The target was a type II toxin-antitoxin system HicA family toxin from the Parcubacteria group.

Target sequence: MSSHNEIPDGITRDRFLRALKRLGWNISKIGGKGSHYMATWPRTKKSITIQYDFRKDVLRRIIKAMTTISGQTWDDVRHKY

Starting antibody Fv, numbered sequentially along each chain: VH: QVQLVQSGGGVVQPGRSLKLSCLASGYTISSYWMNWVKQRPGRGLEWIGRILPDNGETHYNQDFKDRFTISRDKSKNTLYLQMNSLRPEDTAVYYCARYRILSLADWGQGTLVTVSS VL: DIQMTQSPSTLSASVGDRVTITCKASENIYELVSWYQQKPGKAPKLLIYGSDDLQTGVPSRFSGSGSGTDFTLTISSLQPDDFATYYCGQVYDLPYTFGQGTKVEVK

The predicted pose of the binder on its target:
Amino acid sequence: MSSHNEIPDGITRDRFLRALKRLGWNISKIGGKGSHYMATWPRTKKSITIQYDFRKDVLRRIIKAMTTISGQTWDDVRHKY
Amino acid sequence: QVQLVQSGGGVVQPGRSLKLSCLASGYTISSYWMNWVKQRPGRGLEWIGRILPDNGETHYNQDFKDRFTISRDKSKNTLYLQMNSLRPEDTAVYYCARYRILSLADWGQGTLVTVSS
Amino acid sequence: DIQMTQSPSTLSASVGDRVTITCKASENIYELVSWYQQKPGKAPKLLIYGSDDLQTGVPSRFSGSGSGTDFTLTISSLQPDDFATYYCGQVYDLPYTFGQGTKVEVK
């Protein structure tokens, strides 16, 4: 049985960020090198850093944090990606 | 195929307690927020609360928080709703539902609870 | 709490009609709205998720649209199986909330 929470290869940060905006996240740029972003859930003000180095293991950790904060999963992101 | 099979309802007197069950099959409940929803006869849908079975974290509609408790047993792939101090206005069908794809995507068949005064 | 105001409350229609049901959120909920169909004695059934995405197995005559606060469910050509009660629901913030329902009944 395959999980809809399995993250595929080839996910780009820019497209992921656009999906997060559609999912209700406020996206802001954090200054400095690497062009880091912060995704903030508006009602709780809780945030996740979206790093420049956008490897699959980083993305998996971001998705886990999203589930804790907003309840959203990779399946939700996939449908807006 | 995902299924949510509910049990535990019935007719009870005011002030009594009931524990409803929701058995999941076709997936492991640990990674999905699981919800309870109330529907009084001829009325709309009212969200009770949710649990993330992986860590047991719960969130409640304030209207239910004092009398209703959501729990789970991961080894049985089962979600529970403990209802205490039941009142006639608690007479309703109670649904369990799985959050997926920006929605309550999968629903149990519903469990009727009747609280007669 | 986010209020979901659904209209109309009741809609009389004939087979073949185009049916439009609207749902207004009390604040911006982006695209985090879903539409459900419920028939008497049955659980709600997901039709549309994420405002405009059709659930697997739902006929293509159903469609959804909207973003922000205003959302629409459309049935392009009503069929006998479509007489039911319809609910919108939001999953942006807790508590999750639903519209009060629209009963689509035979004219």

All structures and binding effects here were predicted by computation, and none is an experimental finding.

## Round 1

The first mutation was heavy-chain tyrosine 99 to valine, in CDR-H3, where the tyrosine packed against and hydrogen-bonded to target Asp76. Taken on its own, it appeared to disfavor predicted binding. The variant could not be placed reliably, plausibly because valine is short and offers a carboxylate no hydrogen bond.

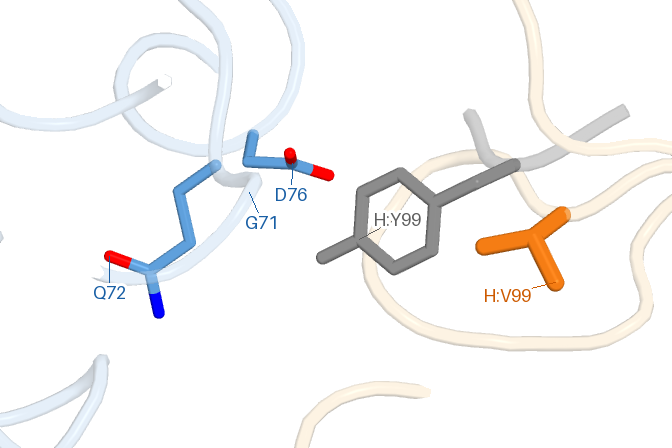
Heavy-chain tyrosine 99 to valine near target Gln72 and Asp76, with the old side chain gray, the new one orange and target residues blue. Dashes in these pictures mark polar contacts in a single prediction; only those that persist from model to model count as bonds in the text.

## Round 2

Heavy-chain threonine 58 to isoleucine came with light-chain tyrosine 30 to glycine and glutamate 31 to lysine. Thr58 had no persistent contact, Tyr30 lay against target Gly24, and Glu31 formed salt bridges with target Arg22 and Lys80. The predicted verdict was an impaired binder. Its pose was uncertain; lost packing or repulsion between positive charges could have contributed.

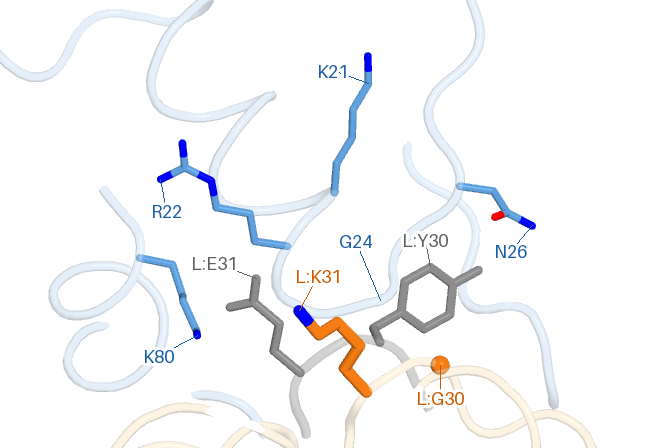
Light-chain tyrosine 30 to glycine and glutamate 31 to lysine near target Arg22, Gly24 and Lys80.

## Round 3

Heavy-chain tyrosine 99 to asparagine, at the contact with target Asp76, accompanied light-chain tyrosine 92 to aspartate, where the CDR-L3 ring rested on target Trp41 and Arg43. The result was a looser predicted binder than the incumbent, still the starting design. No dependable pose emerged, and either shorter side chain might have fallen short of its partners.

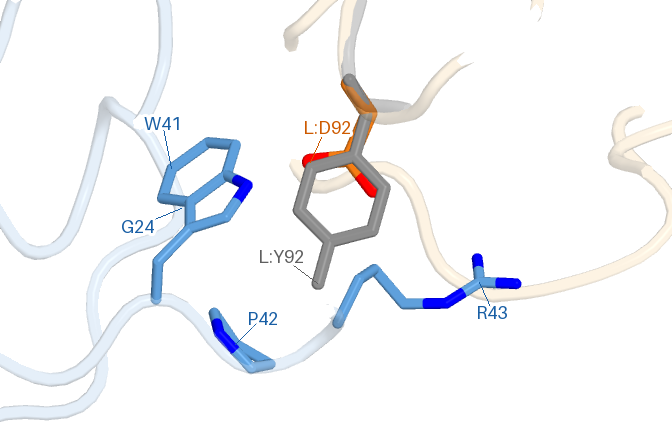
Light-chain tyrosine 92 to aspartate, laid onto the earlier pose, near target Trp41 and Arg43.

## Round 4

Light-chain glutamate 31 to arginine and tyrosine 92 to leucine altered the contacts with target Arg22 and Lys80, and Trp41 and Arg43, respectively. Together they appeared to disfavor predicted binding. The complex remained unresolved, leaving both charge repulsion and the missing ring as suspects.

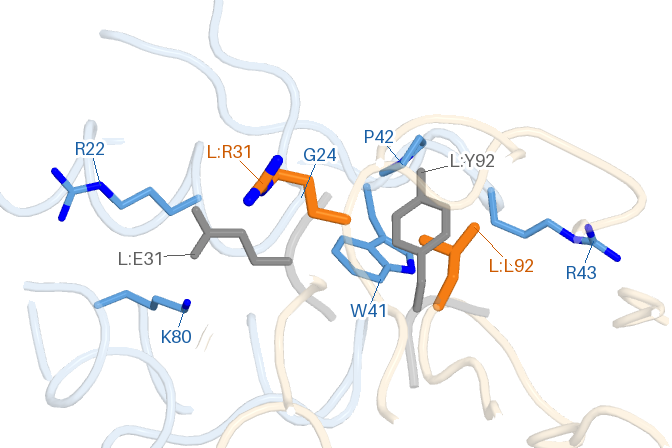
Light-chain glutamate 31 to arginine and tyrosine 92 to leucine near target Arg22, Trp41, Arg43 and Lys80.

## Round 5

Heavy-chain tyrosine 99 to arginine replaced the hydrogen-bond donor to target Asp76. The verdict was an improved binder in the model, and it became the incumbent. Arg99 formed a salt bridge with Asp76, probably benefiting from a combination of reach and positive charge that tyrosine, valine and asparagine lacked.

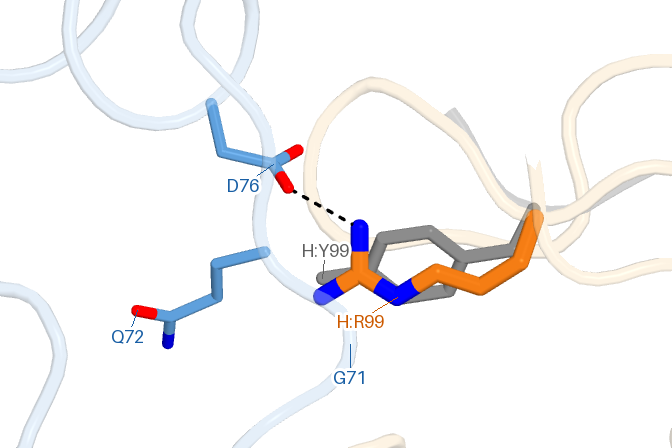
Heavy-chain tyrosine 99 to arginine near target Gln72 and Asp76.

## Round 6

Light-chain tyrosine 30 to lysine changed the CDR-L1 ring covering target Gly24. This variant was predicted to bind more loosely than the incumbent. Lys30 still touched Gly24 and added a hydrogen bond to target Asn26, but a flat ring may have covered the glycine's exposed backbone better.

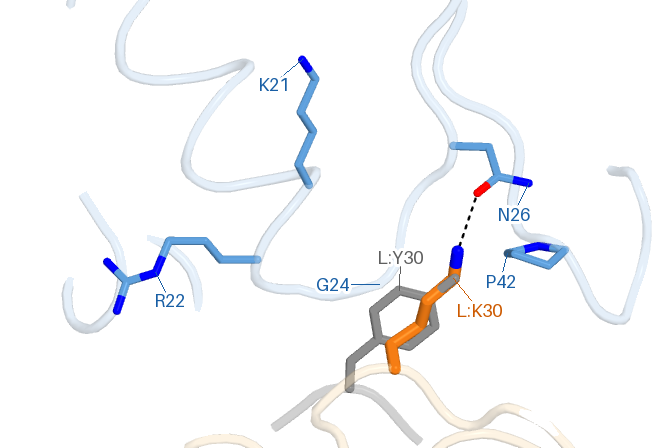
Light-chain tyrosine 30 to lysine near target Gly24 and Asn26.

## Round 7

Light-chain glutamate 31 to leucine replaced the salt-bridge partner of target Arg22 and Lys80. By itself, it appeared to weaken predicted binding. Leu31 only grazed Arg22, suggesting that a hydrocarbon side chain poorly suited this charged patch.

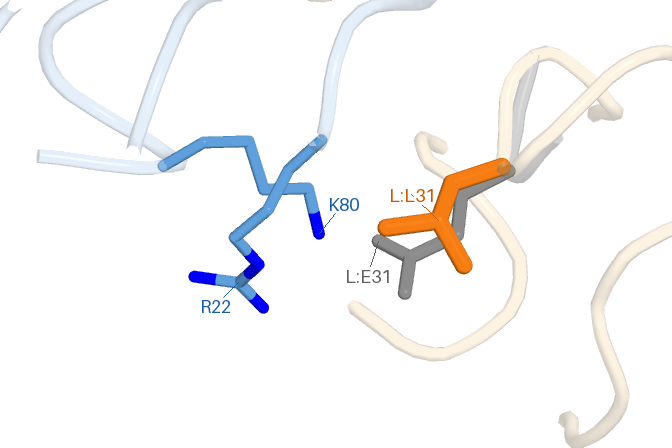
Light-chain glutamate 31 to leucine near target Arg22 and Lys80.

## Round 8

Heavy-chain arginine 99 to methionine and light-chain tyrosine 30 to alanine changed the partners of target Asp76 and Gly24, respectively. The computed verdict was a severely impaired binder. It had no trustworthy pose. Methionine cannot form a salt bridge and alanine covers little surface, but their effects could not be separated.

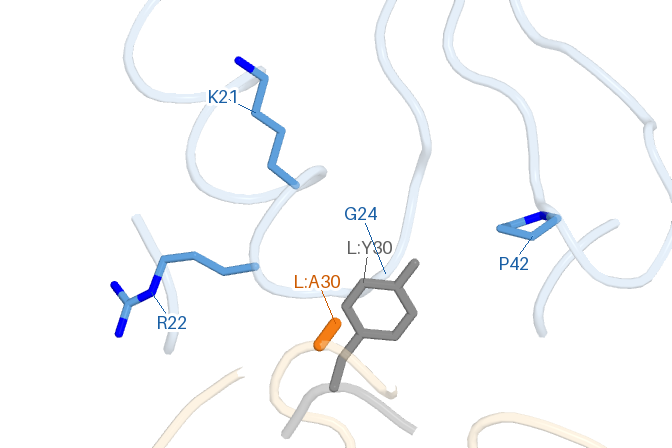
Light-chain tyrosine 30 to alanine near target Arg22 and Gly24.

## Round 9

Heavy-chain tryptophan 33 to proline replaced a CDR-H1 residue that hydrogen-bonded to the backbone of target Thr67 and packed against Gly71. The variant was a tighter predicted binder and took over as incumbent.

Pro33 met target Thr73, heavy-chain Pro53 reached target Thr67, and the backbone hydrogen bond from heavy-chain Ile101 moved from target Asp76 to Asp75. Light-chain Gly50 and Asp53 lost their bonds to target Lys80. Removing the bulky ring may have let the antibody settle differently.

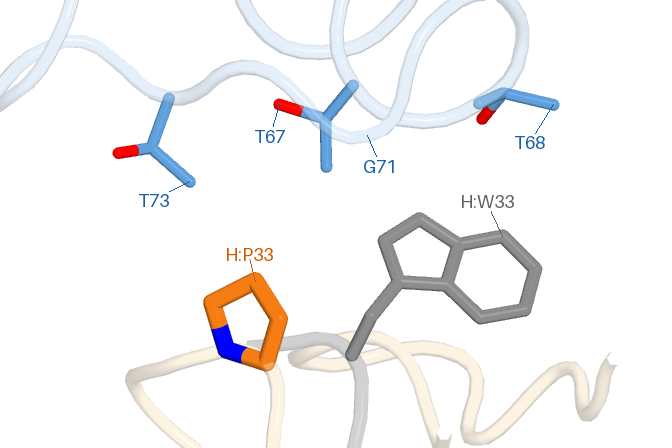
Heavy-chain tryptophan 33 to proline near target Thr67, Gly71 and Thr73.

## Round 10

Light-chain tyrosine 92 to tryptophan came with aspartate 93 to glutamate. Tyr92 touched target Gly24, Trp41 and Arg43, while Asp93 formed a salt bridge with Arg43. The pair appeared to disfavor predicted binding strongly.

Trp92 packed against target Trp41 and Pro42 instead, and Glu93 touched Arg43 without the salt bridge. Heavy-chain Ile101 gained contacts with target Asp76 and His79, while light-chain Asp53 lost His79. Although both mutations preserved chemical character, the extra bulk may have spoiled a close fit.

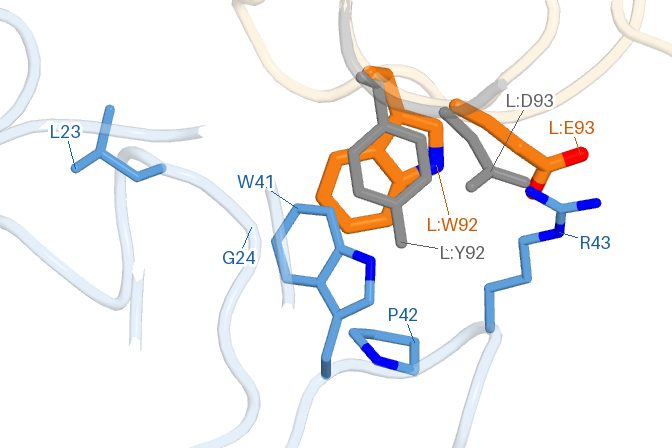
Light-chain tyrosine 92 to tryptophan and aspartate 93 to glutamate near target Trp41, Pro42 and Arg43.

## Round 11

The heavy chain received proline 53 to serine, glutamate 57 to histidine and leucine 102 to glutamate. Pro53 rested on target Thr67 and Glu57 brushed Thr68, while Leu102 nestled among target Leu23, Asp76, His79 and Lys80. The prediction was a greatly impaired binder. Its placement was unreliable. A carboxylate beside Leu23 and Asp76 was a plausible cause, though it was never tested alone.

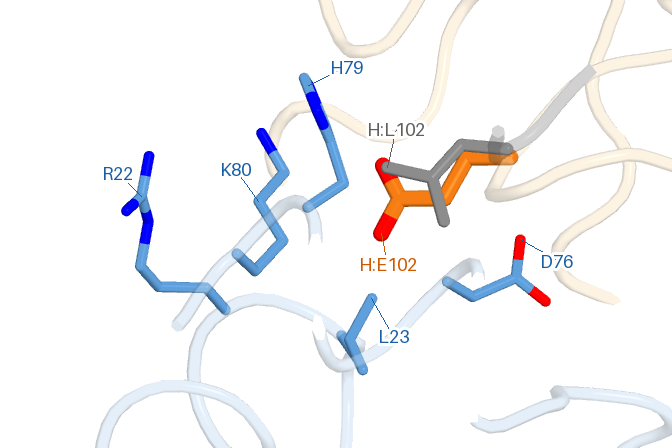
Heavy-chain leucine 102 to glutamate, laid onto the earlier pose, near target Leu23, Asp76, His79 and Lys80.

## Round 12

Heavy-chain serine 31 to arginine accompanied light-chain glutamate 27 to tryptophan. The Ser31 backbone hydrogen-bonded to target Asn5, and Glu27 formed a salt bridge with target Arg43. The variant was predicted to bind more tightly and became the incumbent.

Arg31 kept the backbone bond. Trp27 and light-chain Ile2 packed against Arg43, and light-chain Asp93 gained a hydrogen bond to target Trp41. Aromatic rings pair well with arginine, but neither mutation could be credited individually.

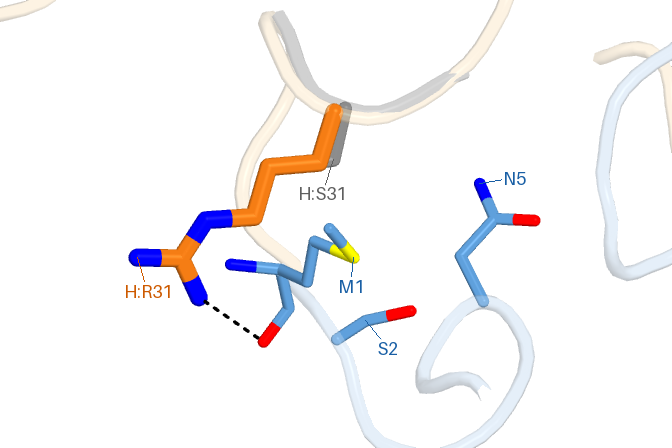
Heavy-chain serine 31 to arginine near target Met1, Ser2 and Asn5.

## Round 13

Heavy-chain leucine 52 to phenylalanine enlarged a CDR-H2 residue resting on target Thr67. Alone, it appeared to disfavor predicted binding. Phe52 reached target Gly71 as well, and some contacts formed elsewhere, but heavy-chain Pro53 lost target Thr67 and light-chain Asp93 lost Trp41. The ring may have crowded its neighbor aside.

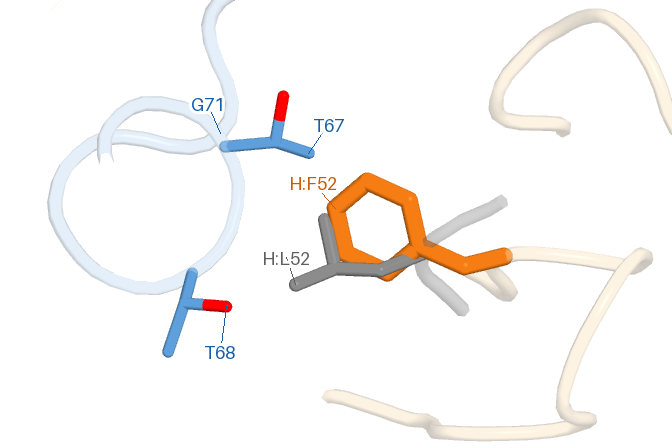
Heavy-chain leucine 52 to phenylalanine near target Thr67 and Gly71.

## Round 14

Heavy-chain serine 30 to threonine changed a residue with no lasting target contact. The verdict was an equivalent predicted binder, so the incumbent stayed. Thr30 also remained clear of the target. The bond between light-chain Asp93 and target Trp41 vanished, suggesting that it mattered little.

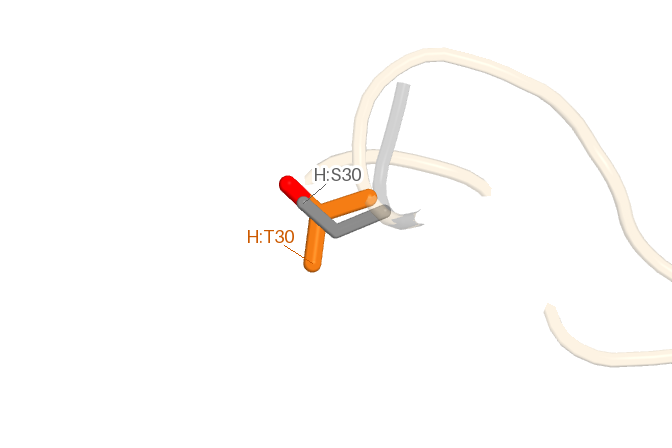
Heavy-chain serine 30 to threonine, with no target residue close enough to draw.

## Round 15

Light-chain glutamate 31 to glutamine neutralized the partner of target Arg22 and Lys80. The variant was predicted to bind about as tightly as the incumbent, which was retained. Gln31 hydrogen-bonded to Lys80, and heavy-chain Arg100 to target His4, while light-chain Asp93 again lost Trp41. Since leucine had fared worse, polarity seemed more important here than negative charge.

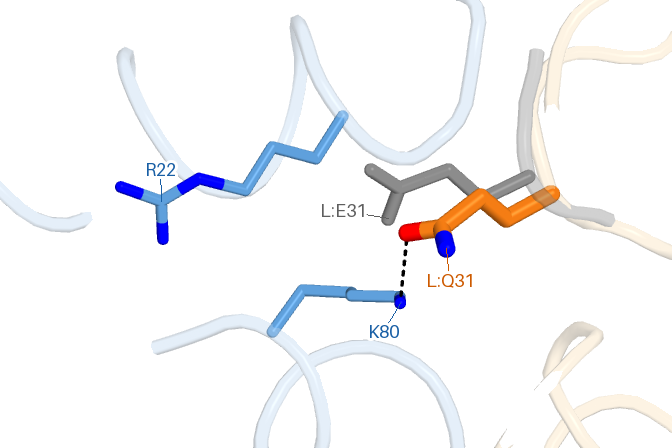
Light-chain glutamate 31 to glutamine near target Arg22 and Lys80.

## Round 16

Heavy-chain glutamate 57 to glutamine joined light-chain glutamate 31 to glutamine and tyrosine 49 to alanine. Glu57 skimmed target Thr68, Glu31 paired with target Arg22 and Lys80, and framework Tyr49 packed against target His79. Together they appeared to favor predicted binding, giving a new incumbent.

Gln57, Gln31 and Ala49 only grazed Thr68, Lys80 and His79, respectively, and light-chain Ile2 and Asp93 lost Arg43 and Trp41. These contacts did not explain the gain. Gln31 alone had been neutral, which pointed to the other mutations or the combination.

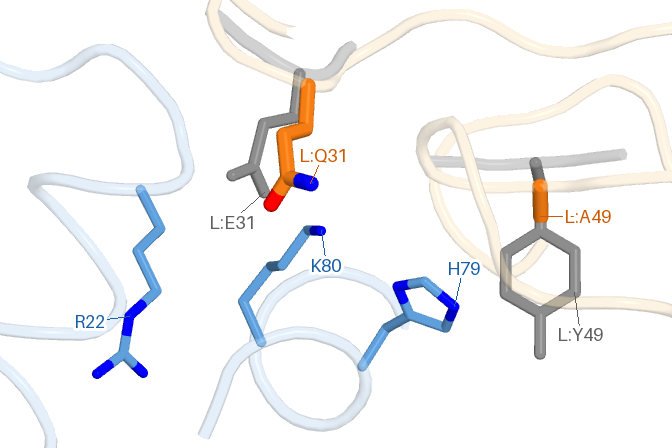
Light-chain glutamate 31 to glutamine and tyrosine 49 to alanine near target Arg22, His79 and Lys80.

## The design and its lessons

The best design came from round 16: VH: QVQLVQSGGGVVQPGRSLKLSCLASGYTISRYPMNWVKQRPGRGLEWIGRILPDNGQTHYNQDFKDRFTISRDKSKNTLYLQMNSLRPEDTAVYYCARRRILSLADWGQGTLVTVSS VL: DIQMTQSPSTLSASVGDRVTITCKASWNIYQLVSWYQQKPGKAPKLLIAGSDDLQTGVPSRFSGSGSGTDFTLTISSLQPDDFATYYCGQVYDLPYTFGQGTKVEVK

It carried heavy-chain Arg31, Pro33, Gln57 and Arg99 with light-chain Trp27, Gln31 and Ala49. Its interface was modelled confidently, and its predicted binding far exceeded that of the starting design.

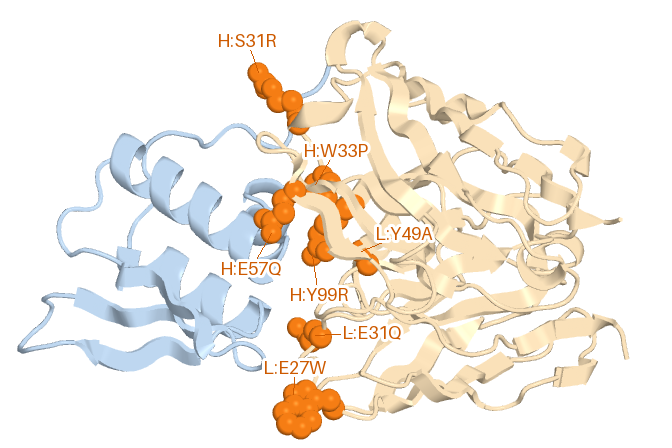
The final complex, with the target pale blue, the binder pale orange and side chains differing from the start as orange spheres.

The predictions favored arginines at heavy-chain 99 and 100 against target Asp76 and Asp75, with hydrophobic Ile101 and Leu102 covering target His79 and Leu23. Near target Thr67 and Thr73, they preferred heavy-chain Pro33 and Leu52 to larger aromatics. On the light chain, they favored keeping Tyr30 and Tyr92 over target Gly24 and Trp41, Asp93 against target Arg43, and glutamate or glutamine at position 31.

The clearest things to avoid were valine at heavy-chain 99, phenylalanine at heavy-chain 52, lysine at light-chain 30 and leucine at light-chain 31. Combined mutations also argued, less directly, against positive charge facing target Arg22 and Lys80, an acid at heavy-chain 102, and enlarging light-chain 92 and 93 together.